Biochemist: The target is the bacterial transcriptional regulator MraZ: MFLGEVRHVLDEKGRIVIPSRFRPALKDGLCITRGFDNALFIFPMEEWIKIDAKLRTSRMADKELRKFMRFWYSGAVQDGLDSQGRLLIPRNLREYAMIDREIVIIGVSNRLEIWSAELWDKYSGDSKEFYRTLGEALNDIDI

The starting binder is a nanobody: EVQLVESGGGVVQPGGSLRLSCVASRILIRFFSMAWYRQTPGNQRDWLATIFSDGVAIYADSVKGRFTVSRDNAKNTVYLQMNSLRPEDTALYYCRDQGFGYWGQGTLVTVSS

The two are predicted to dock like this:
Amino acid sequence: MFLGEVRHVLDEKGRIVIPSRFRPALKDGLCITRGFDNALFIFPMEEWIKIDAKLRTSRMADKELRKFMRFWYSGAVQDGLDSQGRLLIPRNLREYAMIDREIVIIGVSNRLEIWSAELWDKYSGDSKEFYRTLGEALNDIDI
Amino acid sequence: EVQLVESGGGVVQPGGSLRLSCVASRILIRFFSMAWYRQTPGNQRDWLATIFSDGVAIYADSVKGRFTVSRDNAKNTVYLQMNSLRPEDTALYYCRDQGFGYWGQGTLVTVSS
């Protein structure tokens, strides 16, 4: 289970250091791909296999779903952490995510997400406004 | 071929309102952030608003409080509600898919007395 938020900087070669608390779940390999909203998703290989199985049972006759799946899989890279816990982010993924140097890594239960720090700050920026909007959405699910 | 088609532009008096639409074809917008930009002659396109796939919206300071972006994924459409319009809002307005980076052709908004 991935939780929390950590700020990092890409090194000159486009690598990030994965926080040590996240590394055990990634020890058997990972997949990094283009996520929603110009974020990158990192899945443990075990989790990636589950997601792949779900997507393959989708109705493939839907042209728009096929276009999305091509977008998803063509950007996907299977990889692992190096001996220093680093992961190379390929240039095409850095371009999609609009990453210059500063990033935020967030845990989202079954995956990590990598955001440009600038985009993440805009997305989450006004904490009062964000929490107000969330509170309105949660009213319908009675928590 | 992916197409984004803006509509709803027109001539309006200062203080008035307009609602722009952007209808997408051959792309499902539910998977992507969508954005609005505007452009005046001789200038670069200025970012106005982004609506994320989950409905969170962010705005440029110049339009915050006056403009509201929304999406209807079932209609594959993004909207820009523009209130309290000013002469400086006169521009060609474009929508953009933030995933693949496609642009629409634009719709003209003119704010004048």

Where do they meet?

Structural biologist: On a largely helical surface of MraZ. Numbering sequentially along each chain, the nanobody's CDR1 and CDR3 lie against target Phe36, Asn38, Glu64, Lys67, Phe68 and Phe71. Its CDR2 covers Trp115, Leu119, Lys122 and Tyr123, while its Ser33 and Ser53 hydrogen-bond to target Asp37. Every structure and binding effect here is computed, not measured.

Biochemist: The starting design is our reference, meaning the best so far. Its Asp54, in CDR2, rests against target Tyr123 and hydrogen-bonds to it. Does Asp54 to Asn compromise predicted binding?

Structural biologist: Yes, severely, and no reliable bound arrangement emerges. Asparagine is nearly the same size but neutral, so the charged carboxylate may matter, perhaps as a stronger acceptor for the tyrosine hydroxyl.

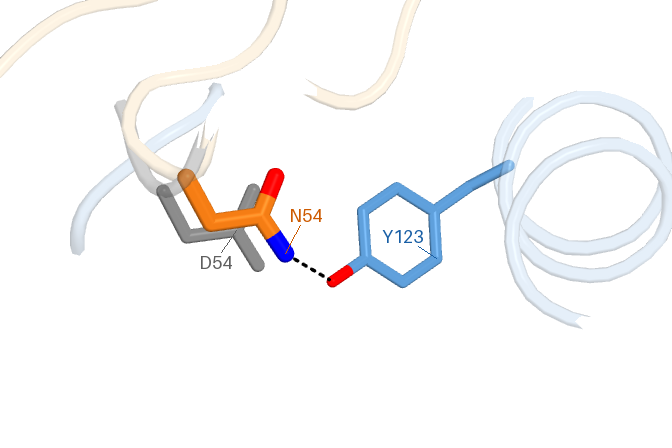
Binder Asp54 to Asn beside target Tyr123, with the old side chain gray, the new one orange and target residues blue. The close-ups each come from a single predicted structure, whose polar contacts are dashed; some don't hold up in repeat predictions, and the text doesn't count them.

Biochemist: Binder Ile27, in CDR1, only grazes target Glu64. In which direction does Ile27 to Val push predicted binding?

Structural biologist: Nowhere; it stays about level. Valine grazes Glu64 too, so the missing carbon probably contributes little. The reference keeps isoleucine.

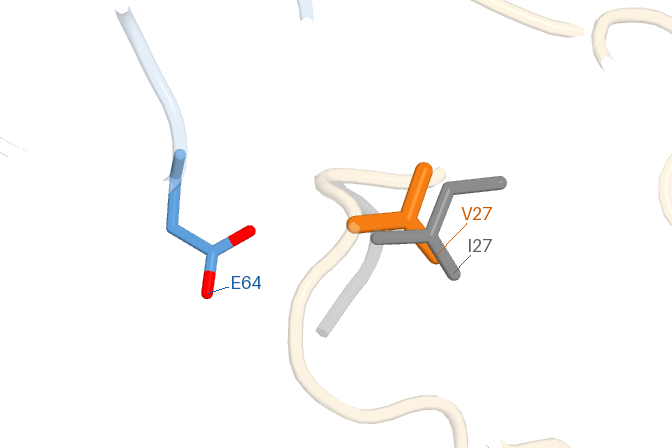
Binder Ile27 to Val near target Glu64.

Biochemist: Suppose someone swaps binder Asp54, the partner of target Tyr123, to Pro. Would that be an upgrade?

Structural biologist: No, a large predicted downgrade, with no convincing complex. Proline's side chain cannot hydrogen-bond to the tyrosine, and its ring may also strain the loop.

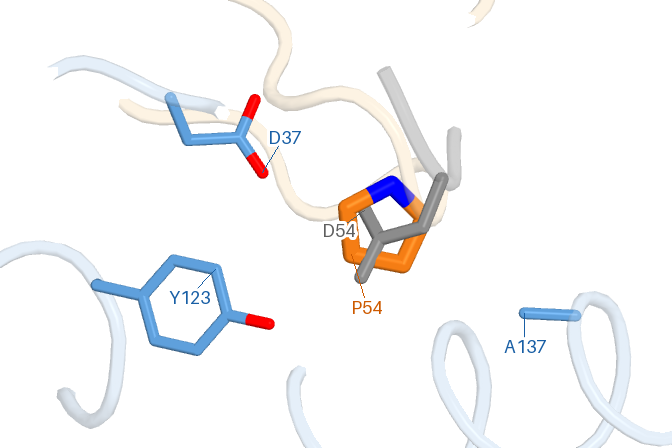
Binder Asp54 to Pro with target Asp37, Tyr123 and Ala137.

Biochemist: Binder Phe31, in CDR1, lies against target Phe36 and Phe68. What's the computed binding outcome of Phe31 to Leu?

Structural biologist: No meaningful shift. Leucine keeps Phe68 and loses Phe36, suggesting that a smaller hydrophobic group suffices here. Phenylalanine stays in the reference.

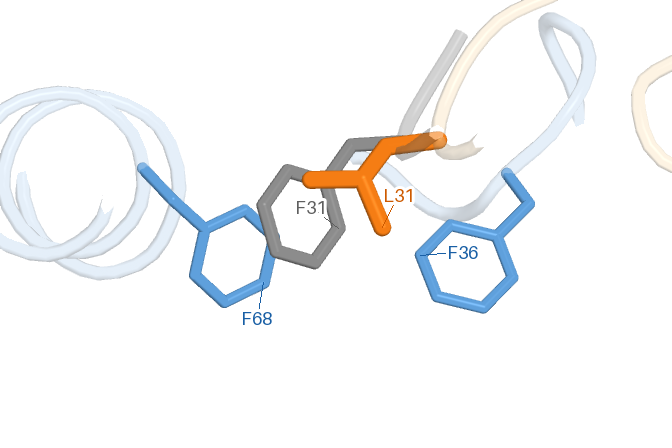
Binder Phe31 to Leu beside target Phe36 and Phe68.

Biochemist: Binder Phe52, in CDR2, nestles among target Asp37, Trp115, Leu119 and Tyr123. Does Phe52 to Val compromise modelled binding?

Structural biologist: Yes, badly, and the nanobody's placement becomes uncertain. Valine is hydrophobic, but probably too small to span the surface the ring covers.

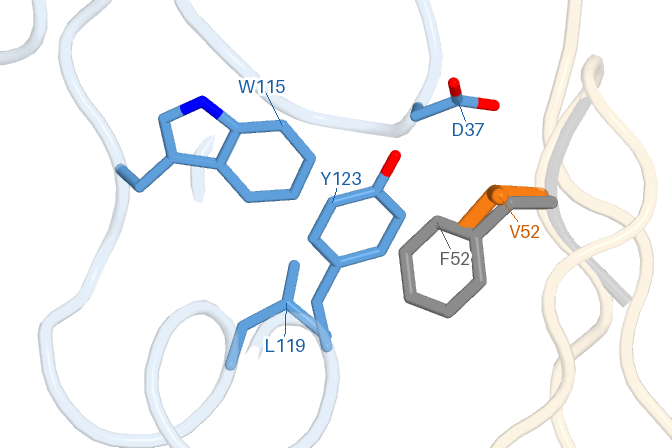
Binder Phe52 to Val among target Asp37, Trp115, Leu119 and Tyr123.

Biochemist: In which direction does Phe52 to Leu push binding, in that same pocket?

Structural biologist: Steeply downward in the prediction, again without a dependable complex. Leucine restores some bulk, but a flat aromatic face may be what suits target Trp115 and Tyr123.

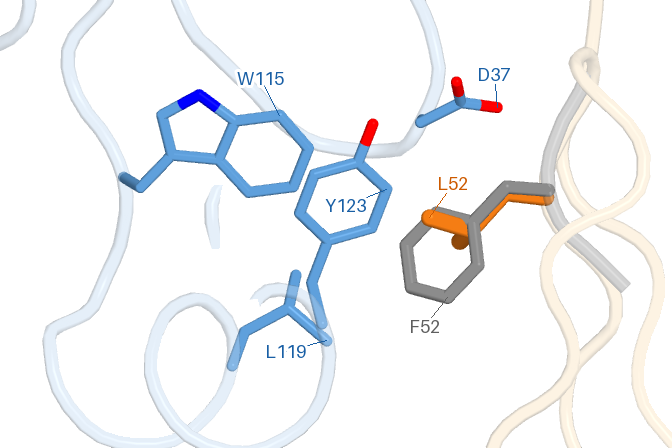
Binder Phe52 to Leu among target Asp37, Trp115, Leu119 and Tyr123.

Biochemist: Suppose binder Asp54, with its hydrogen bond to target Tyr123, changes to Arg. Is that an upgrade?

Structural biologist: No, predicted binding falls sharply, and the docking is unresolved. Arginine reverses the charge and adds length. Like asparagine and proline, it lacks the compact carboxylate this position seems to need.

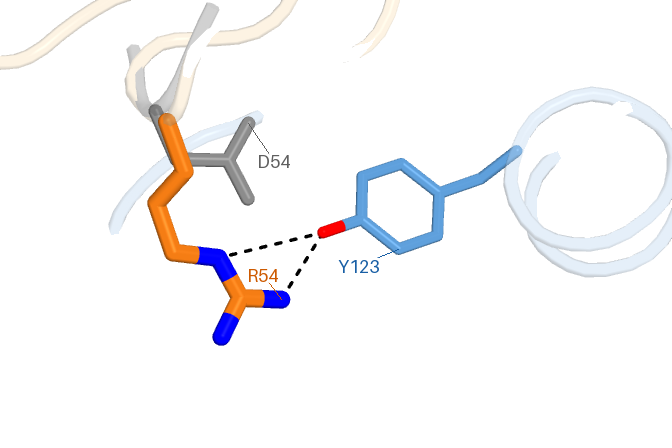
Binder Asp54 to Arg beside target Tyr123.

Biochemist: The binder's Phe52 ring touches target Asp37 as well as the hydrophobic residues. What's the binding outcome of Phe52 to Arg?

Structural biologist: A large predicted reduction, with no trustworthy placement. Arginine could in principle pair with aspartate, but burying its charge in mostly nonpolar surroundings is probably costly, and the ring is gone.

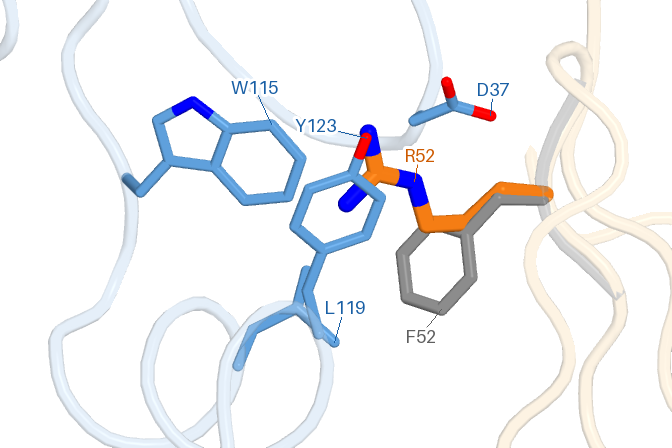
Binder Phe52 to Arg, laid onto the earlier design's pose, with target Asp37, Trp115, Leu119 and Tyr123.

Biochemist: In CDR3, binder Phe100 leans on target Lys67 and Phe71. Does Phe100 to Trp compromise binding?

Structural biologist: No, it's a predicted improvement, and this design becomes the reference. Tryptophan keeps both partners, and binder Tyr102 now rests against Lys67 and hydrogen-bonds to it, although binder Ser33 loses its backbone hydrogen bond with target Asp37. The broader ring plausibly covers the lysine's aliphatic stem and the neighbouring phenylalanine better.

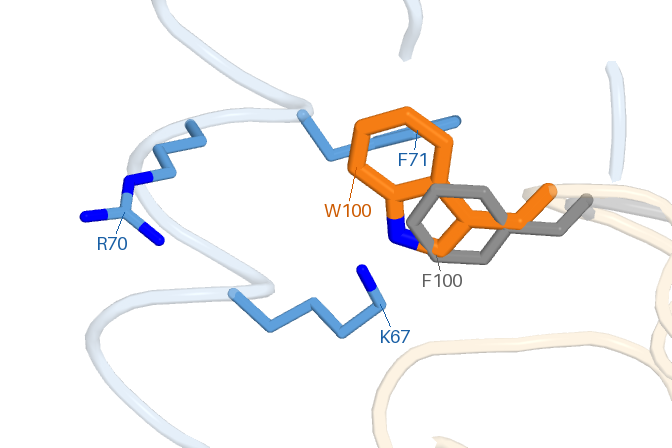
Binder Phe100 to Trp with target Lys67, Arg70 and Phe71.

Biochemist: With Trp100 in place, in which direction does Phe52 to Lys push binding, at the pocket by target Trp115 and Tyr123?

Structural biologist: Far downward, by prediction, and the binding mode is unclear. A slender, charged chain is presumably a poor replacement for a broad ring.

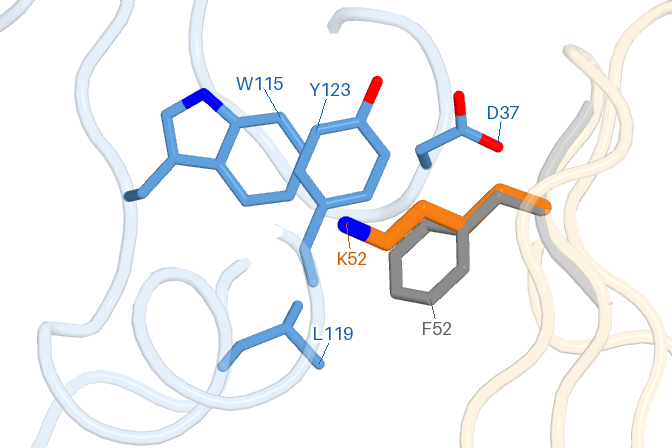
Binder Phe52 to Lys, laid onto the earlier design's pose, with target Asp37, Trp115, Leu119 and Tyr123.

Biochemist: Binder Ser53, in CDR2, makes backbone and side-chain hydrogen bonds to target Asp37. Would swapping Ser53 to Leu be an upgrade?

Structural biologist: No, the prediction is more of a wash. Leucine keeps the backbone bond and trades the hydroxyl's bond for contact with target Phe36 and Asp37, while binder Phe52 loses touch with Trp115. Gains and losses may cancel, and serine stays.

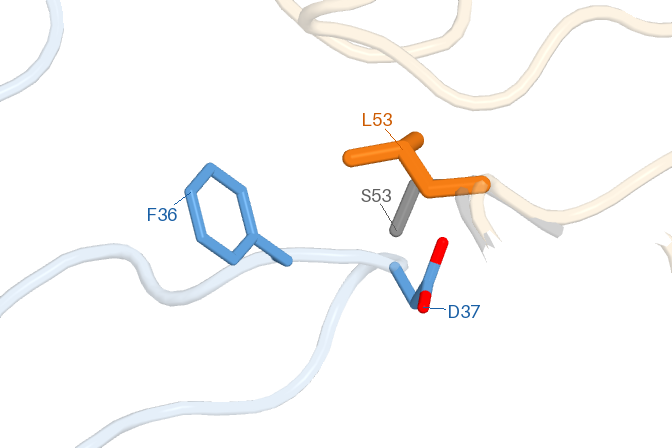
Binder Ser53 to Leu beside target Phe36 and Asp37.

Biochemist: Binder Ile58, also in CDR2, sits against target Lys122. What's the binding outcome of Ile58 to Glu?

Structural biologist: A major predicted reduction, leaving no credible complex. A nearby lysine doesn't guarantee a useful salt bridge. Isoleucine probably uses the lysine's hydrocarbon stem, where a carboxylate would sit poorly.

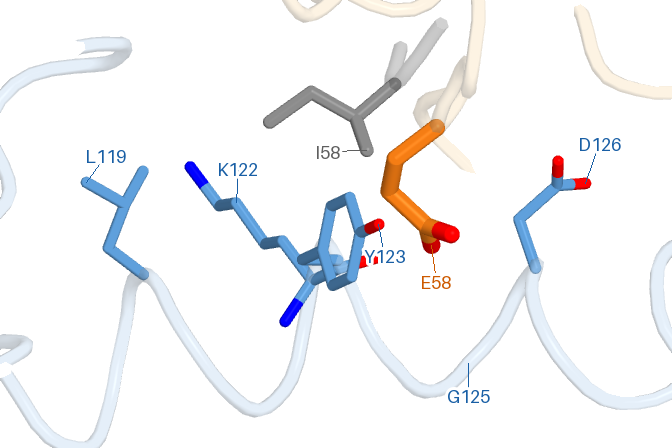
Binder Ile58 to Glu with target Leu119, Lys122, Tyr123, Gly125 and Asp126.

Biochemist: Binder Gln98, in CDR3, has a backbone hydrogen bond with target Asn38. Does Gln98 to Lys compromise binding?

Structural biologist: No, computed binding improves, and Lys98 joins Trp100 in the reference. The backbone bond persists and nothing new appears, so the contacts don't explain the gain.

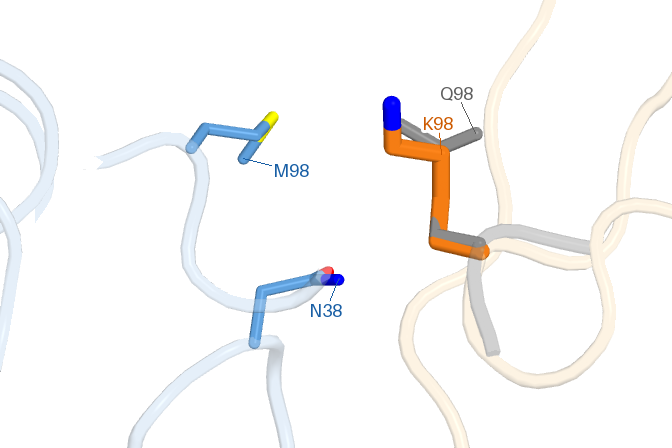
Binder Gln98 to Lys near target Asn38 and Met98.

Biochemist: Binder Val56, in CDR2, touches target Tyr123. In which direction does Val56 to Ile push modelled binding?

Structural biologist: It stays roughly put. Isoleucine keeps Tyr123 and also reaches target Thr133, but that addition seems to count for little. The reference retains valine.

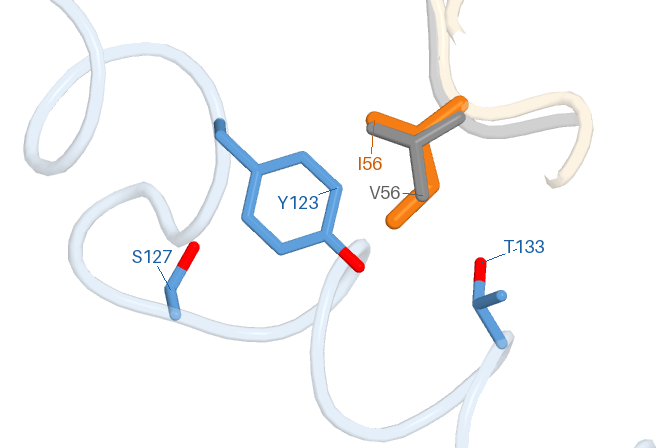
Binder Val56 to Ile with target Tyr123, Ser127 and Thr133.

Biochemist: Suppose binder Phe52, between target Asp37, Trp115, Leu119 and Tyr123, changes to Ile. An upgrade?

Structural biologist: No, a steep predicted downgrade, with the nanobody's position left in doubt. Aliphatic and basic replacements fare alike, which points to the aromatic ring's shape rather than hydrophobicity alone.

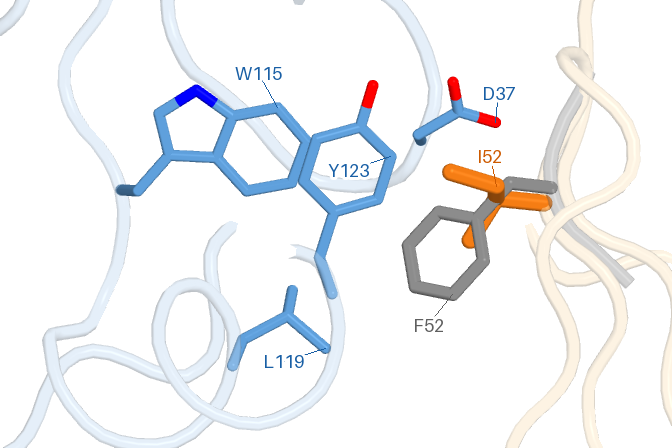
Binder Phe52 to Ile among target Asp37, Trp115, Leu119 and Tyr123.

Biochemist: Binder Leu28, in CDR1, lies against target Glu64. What's the binding outcome of Leu28 to Gly?

Structural biologist: A predicted improvement, making this the reference. Glycine hardly reaches Glu64, but binder Arg30 now forms salt bridges with target Asp62 and Glu64, and binder Phe31 gains contact with target Leu65. Removing bulk and freeing the backbone probably lets the loop settle against this acidic patch.

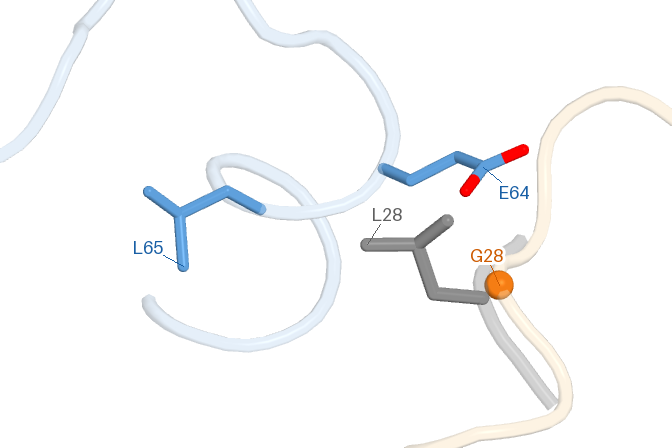
Binder Leu28 to Gly near target Glu64 and Leu65.

Biochemist: Which design is best overall?

Structural biologist: The one combining Phe100 to Trp, Gln98 to Lys and Leu28 to Gly. It is predicted to bind far better than the start, with a confidently modelled interface: EVQLVESGGGVVQPGGSLRLSCVASRIGIRFFSMAWYRQTPGNQRDWLATIFSDGVAIYADSVKGRFTVSRDNAKNTVYLQMNSLRPEDTALYYCRDKGWGYWGQGTLVTVSS

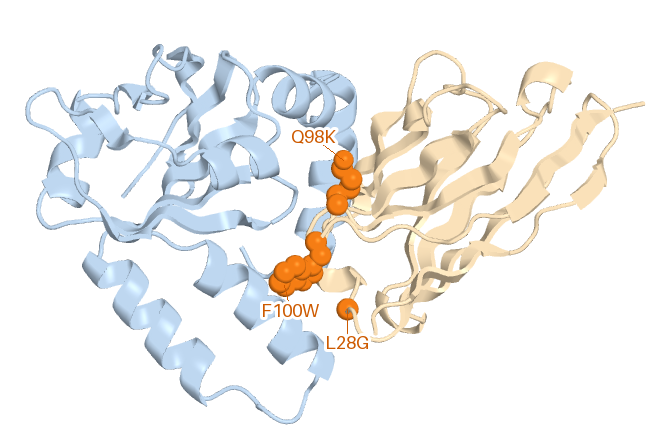
The whole final complex, with the target pale blue, the binder pale orange and side chains that differ from the start as orange spheres.

Biochemist: So what does MraZ want from a binder?

Structural biologist: The predictions favor keeping CDR2's anchors: aromatic Phe52 among target Trp115, Leu119 and Tyr123, hydrophobic Ile58 against Lys122, and Asp54 bonded to Tyr123, even though it sits near the like charge of target Asp37. That target aspartate takes hydrogen bonds from binder Ser33 and Ser53.

In CDR3, they favor a broad ring, Trp100, against target Lys67, Arg70 and Phe71, with Tyr102 alongside Lys67, and lysine over glutamine at binder position 98. In CDR1, they favor glycine at 28, Arg30 paired with target Asp62 and Glu64, and hydrophobic residues at 31 and 32 against target Phe68. Binder positions 27, 31, 53 and 56 each tolerate the alternative tried, without clear gain.

They argue against aliphatic or basic side chains at binder position 52, giving up the carboxylate at 54, and placing glutamate at 58.